Q: The target is holo-[acyl-carrier-protein] synthase from the Parcubacteria group: MNSVRKNIGFDLVEIARFKKLGKNAPFFKKVFTERERLYCFLYKNPFPHLAGIFAAKEAAAKALGVNKFPFAAIEVRHAPSGKPELWLGGKRIKRVAVSISHTDTAAGAVVIVNGR

The starting design is a 73-residue minibinder: SIEKTIETKTTALQEAAFIHGIDIPRDLAKKIVKEVVENGNYEAAEEAIRKIVEKAGKSPRLIYFLMMIVSSN

Predicted complex (target, then binder):
């Protein structure tokens, strides 16, 4: 039996680019679920949170080793504690840990996929 | 309508590229979208996107992301 392997994905994005697109950009409807958009737009400034979720989706793709997957099919949700979670096809991905953070200018996310 | 689909996808392609630091001129973006929507020519669209991404020095992963934007409903 091989030792436990951890696949790690990380991504950084510039918040200003999301701000420049504006709240109604068609791009957001293609990459974010309705739940994700509703969560972000509860904030006075939604753009750090949109960027953070986007970074988490990119980090997830890297950690899972896939080049092609529909961004809207992977959903970032938040546990009651505020902890981010990844969901696919309506099911939580339990072997995944995700963390999201941002500054005034950048949002980043790390995703770790545990073997078991 | 087909015209509205082309316009919406053209805008989304430009926005997706912009997030990754690439400014695609609208005429070029629209030409790429038309190859998919009007002609079903995914290979031509992918080749054009590949050239844009490679010229920009960006990761090959971006090619697949931009193709997803153009190909999805």
């Amino acid at each position: 039996m091989n030792s436990v392997r951890k696949n790690i994905g990380f991504d950084l994005v510039e918040i200003a680019r999301f701000k420049k697109l504006g709240k109604n950009a068609p791009f957001f409807k293609k990459v974010f679920t309705e739940r994700e958009r509703l969560y972000c737009f509860l904030y006075k400034n939604p753009f750090p949170h949109l960027a953070g979720i986007f970074a988490a989706k990119e980090a997830a793709a890297k950690a899972l080793g896939v080049n092609k997957f529909p961004f809207a099919a992977i959903e970032v949700r938040h546990a009651p504690s505020g902890k981010p979670e990844l969901w696919l096809g309506g099911k939580r991905i339990k072997r995944v840990a995700v963390s999201i953070s941002h500054t005034d200018t950048a949002a980043g996310a790390v995703v770790i996929v545990n073997g078991r | 309508s087909i015209e509205k689909t082309i316009e919406t996808k053209t805008t989304a392609l430009q926005e997706a590229a912009f997030i990754h630091g690439i400014d695609i001129p609208r005429d070029l973006a629209k030409k790429i979208v038309k190859e998919v929507v009007e002609n079903g020519n995914y290979e031509a669209a992918e080749e054009a996107i590949r050239k844009i991404v490679e010229k920009a020095g960006k990761s090959p992963r971006l090619i697949y992301f931009l193709m997803m934007i153009v190909s999805s409903n």

Where do they meet?

A: Every structure and effect on binding here comes from computational prediction, with nothing measured in a laboratory. The site has a hydrophobic patch, including target F18, L21, F27, V31, F54 and F71, bordered by charged R17, K20, K30, E58 and K62. The binder covers it with helix 1, including E15, F18, I19 and H20, and helix 4, including R61, Y64, F65, M68 and I69.

Q: Do the substitutions R61G, Y64V and I69M make for a weaker predicted binder?

A: Yes, weaker. Binder R61 lies against target K62 and hydrogen-bonds to N67 and the V66 backbone, all of which glycine gives up. Valine only grazes target N67 and K68, where tyrosine packed, while M69 keeps isoleucine's contacts with target F27 and K30. The starting design remains the current lead.

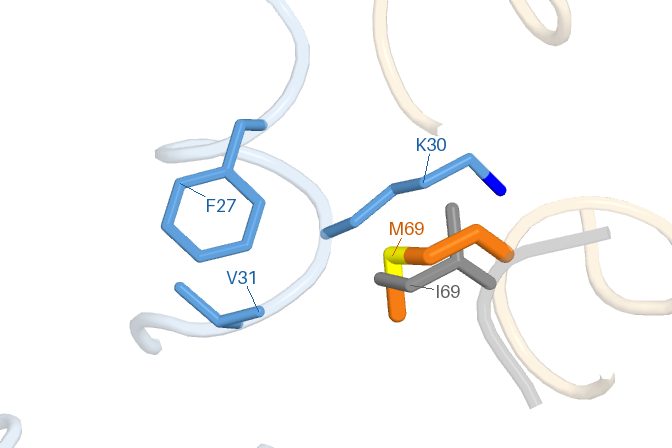
I69M near target F27, K30 and V31, with the old side chain gray, the new one orange and target residues blue. Dashes in these pictures mark polar contacts in a single prediction; the discussion ignores those that don't recur across predictions.

Q: Do F18E, F65N and I69E improve predicted binding?

A: No, they make it far worse, and no reliable pose emerges. Binder F18 rests on target R17, K20 and L21, while F65 and I69 both cover target F27. Three polar replacements probably strip away too much hydrophobic surface.

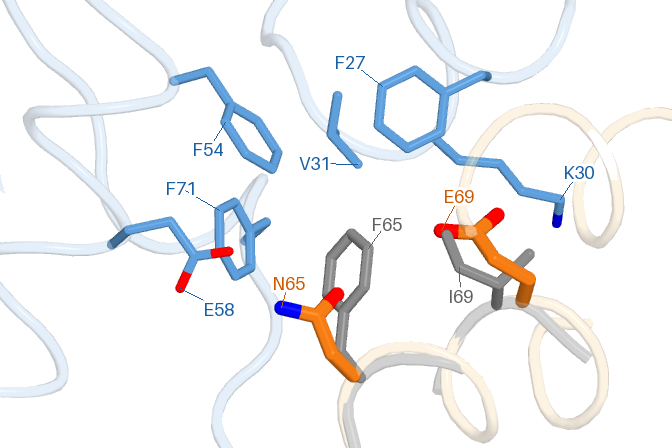
F65N and I69E, laid onto the earlier pose, near target F27, K30, F54 and F71.

Q: Is the Y64V, F65L, I69M variant worth synthesizing for tighter binding?

A: Likely so: it is predicted to bind better and becomes the current lead. Phenylalanine 65 touched target F27, V31, F54 and F71, whereas leucine touches only F27. V64 skims target N67, M69 holds F27 and K30, and binder T8 and A12 settle onto target P26. Y64V and I69M also appeared in the first step, so the difference lies in keeping R61, adding L65, or both.

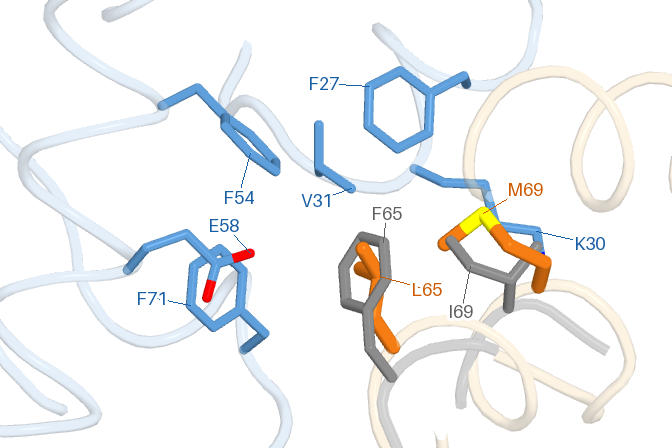
F65L and I69M near target F27, K30, V31, F54 and F71.

Q: What is the net effect of E15D, F18S and M68L on the current lead?

A: A large predicted loss, with no dependable pose. Binder E15 lies along target L21, A25 and F27 and hydrogen-bonds to the F27 backbone, which shorter aspartate may not reach. Serine removes the ring at 18, and leucine may fit target V31 and F71 less well than flexible M68.

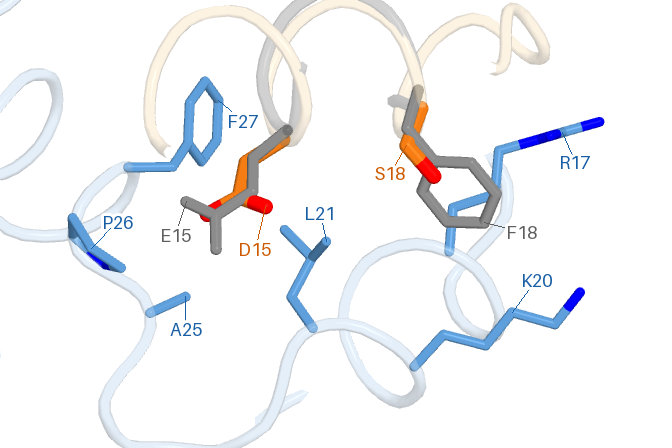
E15D and F18S near target R17, K20, L21, A25 and F27.

Q: Assume R61M, V64L and L65F are introduced. Is binding predicted to drop?

A: Yes, sharply. M61 still meets target K62, L64 packs on N67, and F65 recovers the broad contacts of the starting design. Meanwhile binder M69 loses target F27, and A12 moves from target P26 to K30. The ring may crowd its neighbors, though the contacts alone don't explain so large a drop.

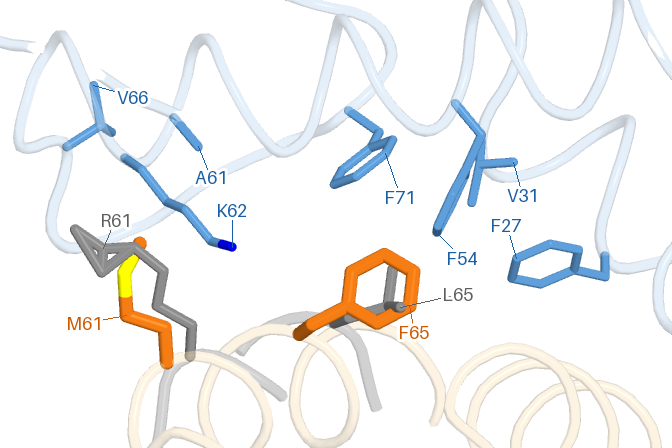
L65F and R61M near target F27, V31, F54, K62 and F71.

Q: Would T8M, A16L and M68D help or hurt?

A: Hurt badly, the prediction says. M8 leaves target P26, and D68 abandons V31, F71 and a backbone hydrogen bond to K30; a carboxylate plausibly suits that greasy spot poorly. L16 adds target F71 to alanine's F27 contact, but binder H20 loses its hydrogen bond to target E58.

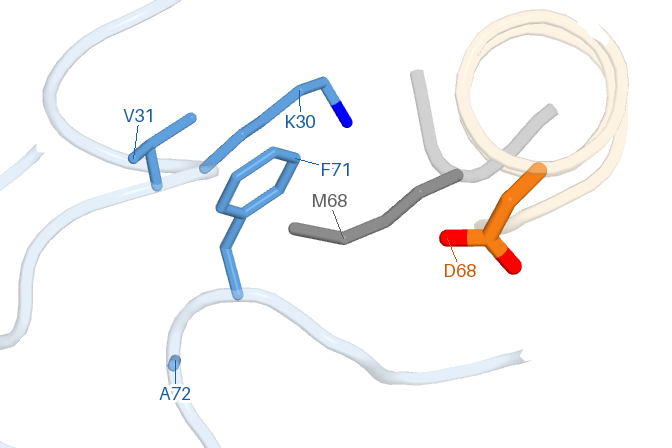
M68D near target K30, V31 and F71.

Q: Is binding predicted to weaken with F18W, V64A and M68K?

A: Yes, greatly. W18 keeps phenylalanine's contacts and adds a hydrogen bond to the target R17 backbone, and A64 grazes N67 as valine did. K68, however, loses target V31 and F71 and only brushes K30, a like charge, making it the likeliest cause.

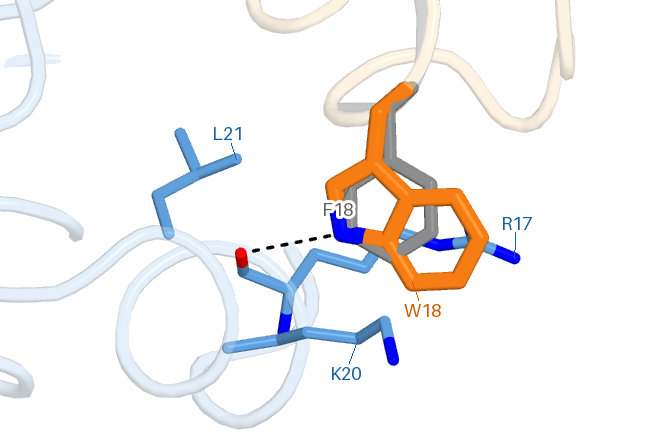
F18W near target R17, K20 and L21.

Q: Do T11F, I19L and R61A improve modelled binding?

A: No, it becomes far worse, and the binder cannot be placed with confidence. Binder I19 nestles among target R17, F18, L21, F27 and F54, where even an isomer might fit badly. But F11 also adds bulk by target P26, and A61 shortens the side chain beside K62, so blame is unclear.

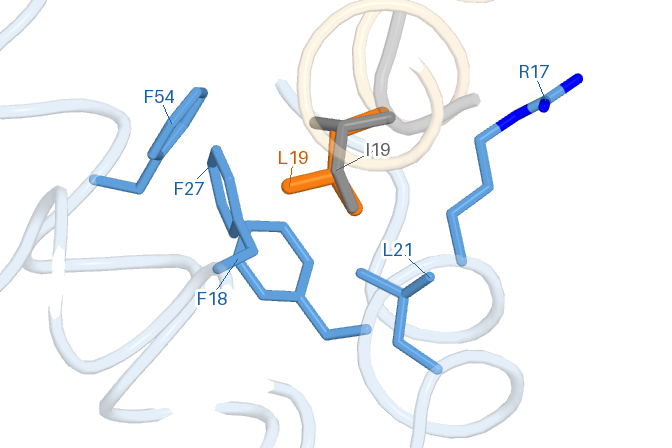
I19L among target R17, F18, L21, F27 and F54.

Q: Is the E15W, L65M, M69E variant worth making?

A: No, it probably binds far worse, and its pose is uncertain. Tryptophan lacks the carboxylate with which E15 can accept a hydrogen bond from the target F27 backbone. Positions 65 and 69 both touch F27 too, and a charge at 69 may be costly there.

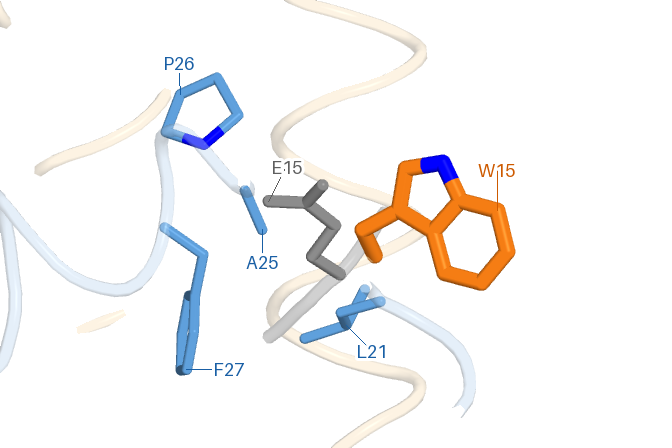
E15W near target L21, A25, P26 and F27.

Q: What net effect do F18Y, I19Y and S71K have?

A: A large computed loss, without a trustworthy pose. Tyrosine adds just a hydroxyl at 18, but at 19 it probably overfills isoleucine's niche. Binder K71 also puts a positive charge near target K30, which serine skimmed.

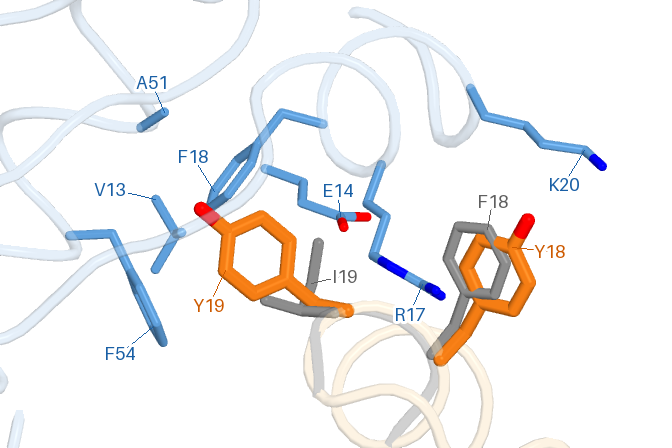
I19Y and F18Y, laid onto the earlier pose, near target R17, F18, K20 and F54.

Q: With I2K, T8I and H20K, is binding predicted to drop?

A: No, it is predicted to rise, and this becomes the current lead. Binder K20 packs on target F54 as histidine did, and turns the hydrogen bond with E58 into a salt bridge. Lysine suits a spot needing both a hydrocarbon stem and a positive tip. I8 offers target P26 a greasier partner, while position 2 makes no steady contact. Both interface changes may contribute.

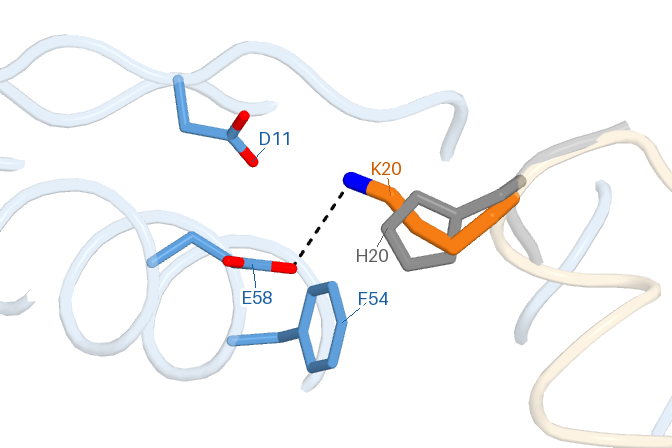
H20K near target D11, F54 and E58.

Q: Would K9N, N39K and S71I help or hurt the interaction?

A: They are predicted to hurt. N9 gains a hydrogen bond to target K30, but I71 loses serine's backbone bond to it; position 39 stays out of contact. The pose shifts, giving binder M68 and M69 new partners while I8, R61 and L65 lose target P26, K62 and F54 respectively.

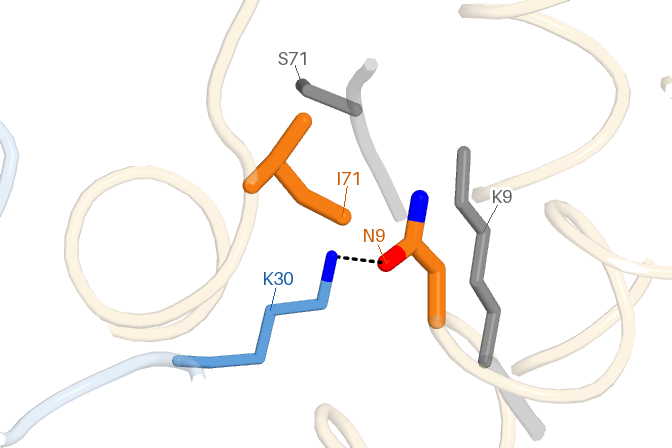
K9N and S71I near target K30.

Q: Do F18Q, I19A and S72A give a weaker predicted binder?

A: Yes, much weaker, with no convincing pose. Binder S72 has no steady contact to lose, so the likelier causes are polar glutamine replacing the ring on target L21, and alanine leaving a hollow by target F18, F27 and F54.

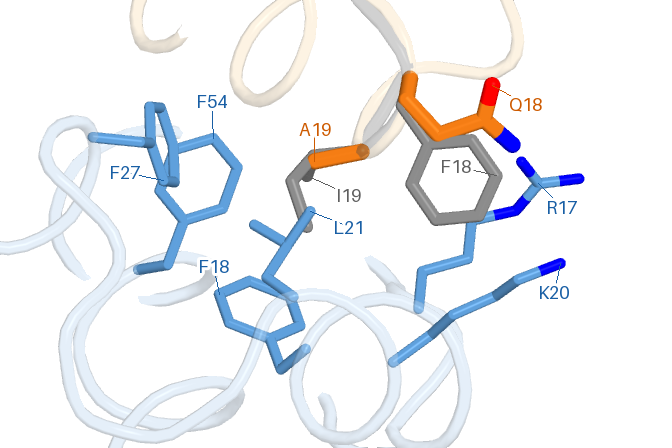
I19A and F18Q, laid onto the earlier pose, near target R17, F18, L21, F27 and F54.

Q: Do A16Y, R61K and M69I improve predicted binding?

A: No, it gets far worse. Y16 reaches beyond target F27 to F54 and F69 and hydrogen-bonds to E58, but the pose shifts and binder I8 and A12 leave target P26. K61 loses target K62, and I69 trades F27 and K30 for F69. The tyrosine may be levering helix 1 out of place.

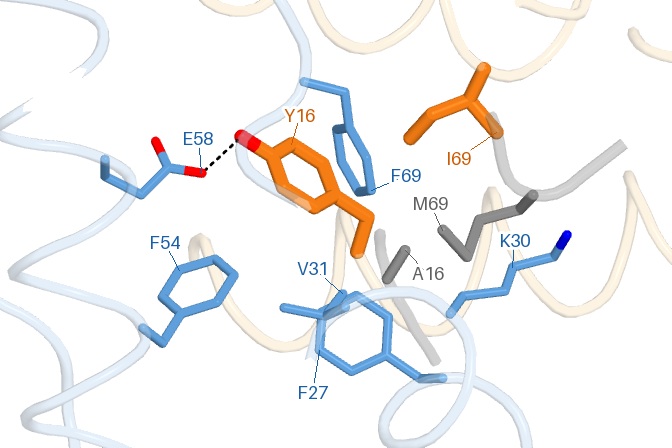
A16Y and M69I near target F27, K30, F54, E58 and F69.

Q: Is the A16Y, G21W, L65Y variant worth synthesizing?

A: No, it is expected to bind far worse, and no credible pose is found. Binder A16 and L65 both meet target F27, where two tyrosines probably compete for room. Tryptophan also replaces a flexible loop glycine beside target R17.

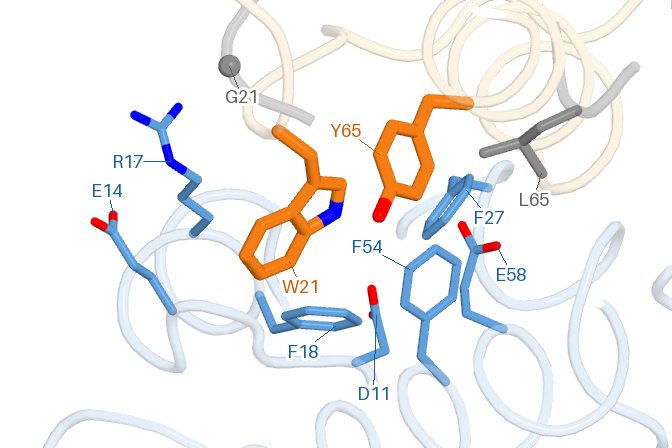
L65Y and G21W, laid onto the earlier pose, near target R17, F18, F27 and F54.

Q: What is the net effect of V64I, L65I and M69L?

A: A large predicted loss, conservative as they look. I64 packs on target N67 and L69 keeps F27 and K30, but I65 swaps F27 and F54 for F71. Binder M68 and S71 lose their backbone bonds to target K30, and I8 loses P26. Side-chain branching may affect how helix 4 seats.

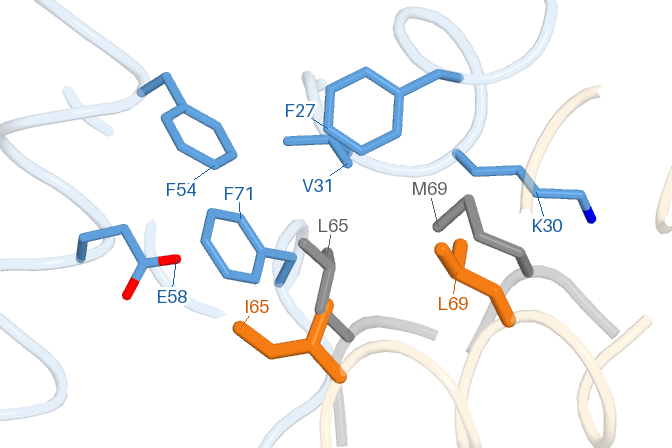
M69L and L65I near target F27, K30, F54 and F71.

Q: Assume E15G, A16S and K20L. Is binding predicted to fall?

A: Yes, steeply, leaving the pose in doubt. Glycine removes the side chain that meets target L21, A25 and F27, and can destabilize a helix. Serine puts a hydroxyl by F27, and leucine cannot form a salt bridge with target E58.

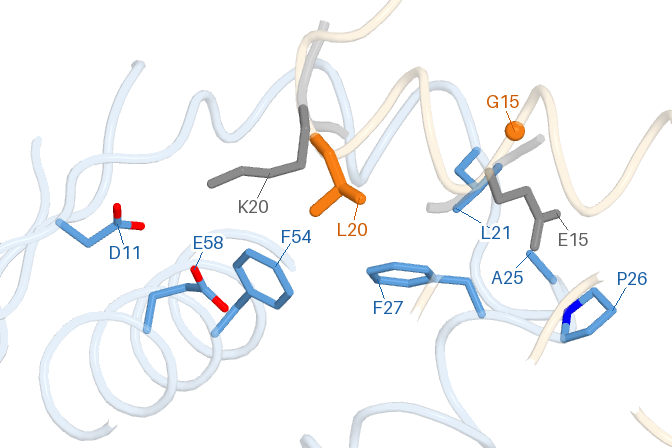
E15G and K20L near target L21, A25, F27, F54 and E58.

Q: Would A16L, K55E and M69S help or hurt?

A: Hurt a great deal, by prediction. L16 moves from target F27 to F71, S69 loses F27 and hardly reaches K30, and position 55 has no steady contact. Binder I8, T11 and A12 all leave target P26, again suggesting that bulk at 16 displaces helix 1.

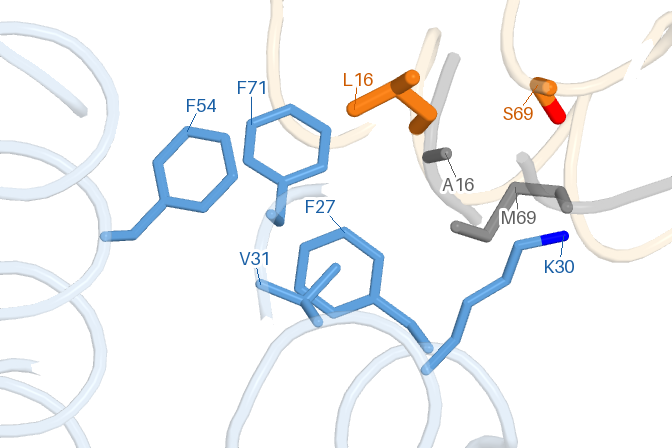
A16L and M69S near target F27, K30 and F71.

Q: Do A12F, I19M and R61Y weaken predicted binding?

A: Yes, severely. F12 still touches target P26, but binder I8 and T11 no longer do, perhaps pushed off by the ring. M19 keeps isoleucine's partners except target F54, binder E15 loses A25, and Y61 remains on K62.

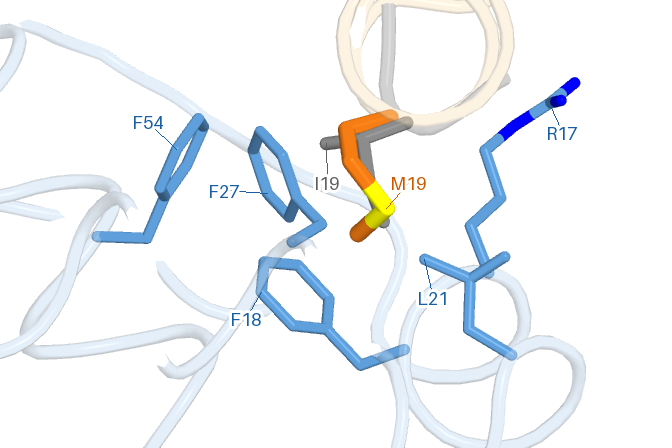
I19M among target R17, F18, L21, F27 and F54.

Q: Which design comes out best overall?

A: The one carrying Y64V, F65L and I69M together with I2K, T8I and H20K. It is predicted to bind far better than the start, with a confidently modelled interface. Its sequence is: SKEKTIEIKTTALQEAAFIKGIDIPRDLAKKIVKEVVENGNYEAAEEAIRKIVEKAGKSPRLIVLLMMMVSSN

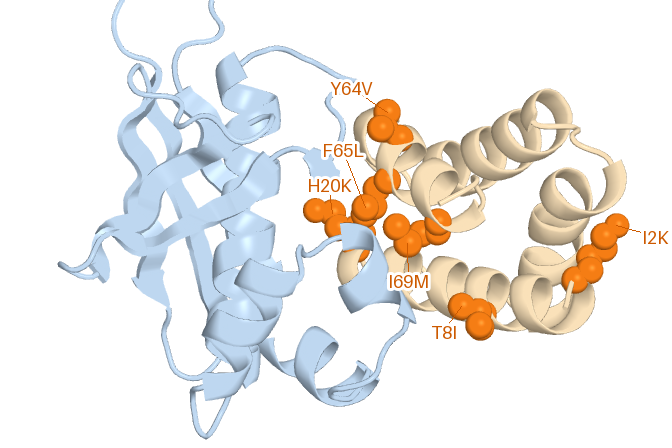
The final complex, with the target pale blue, the binder pale orange and side chains that differ from the start as orange spheres.

Q: What does this target want from a binder?

A: The predictions favor close-fitting hydrophobic side chains around target F27, edged by a few polar contacts. Because substitutions came in groups, each preference is an inference.

On binder helix 1, they favor I8, T11 and a small A12 against target P26, E15 bonding to the F27 backbone, and alanine at 16. Binder F18 covers target R17, K20 and L21, I19 fills the hydrophobic niche, and lysine at 20 crosses target F54 to pair with E58.

On helix 4, they favor R61 against target K62, a modest V64, leucine at 65 on F27 and F54, and methionines at 68 and 69 covering V31, F71, F27 and K30. The backbones of binder M68 and S71 hydrogen-bond to target K30.

They disfavor bulk at binder positions 12 and 16, aromatic rings at 65, charges at 68 or 69, and replacing E15, F18 or I19. Extra contacts that come at the cost of the grip on target P26 go with weaker predicted binding.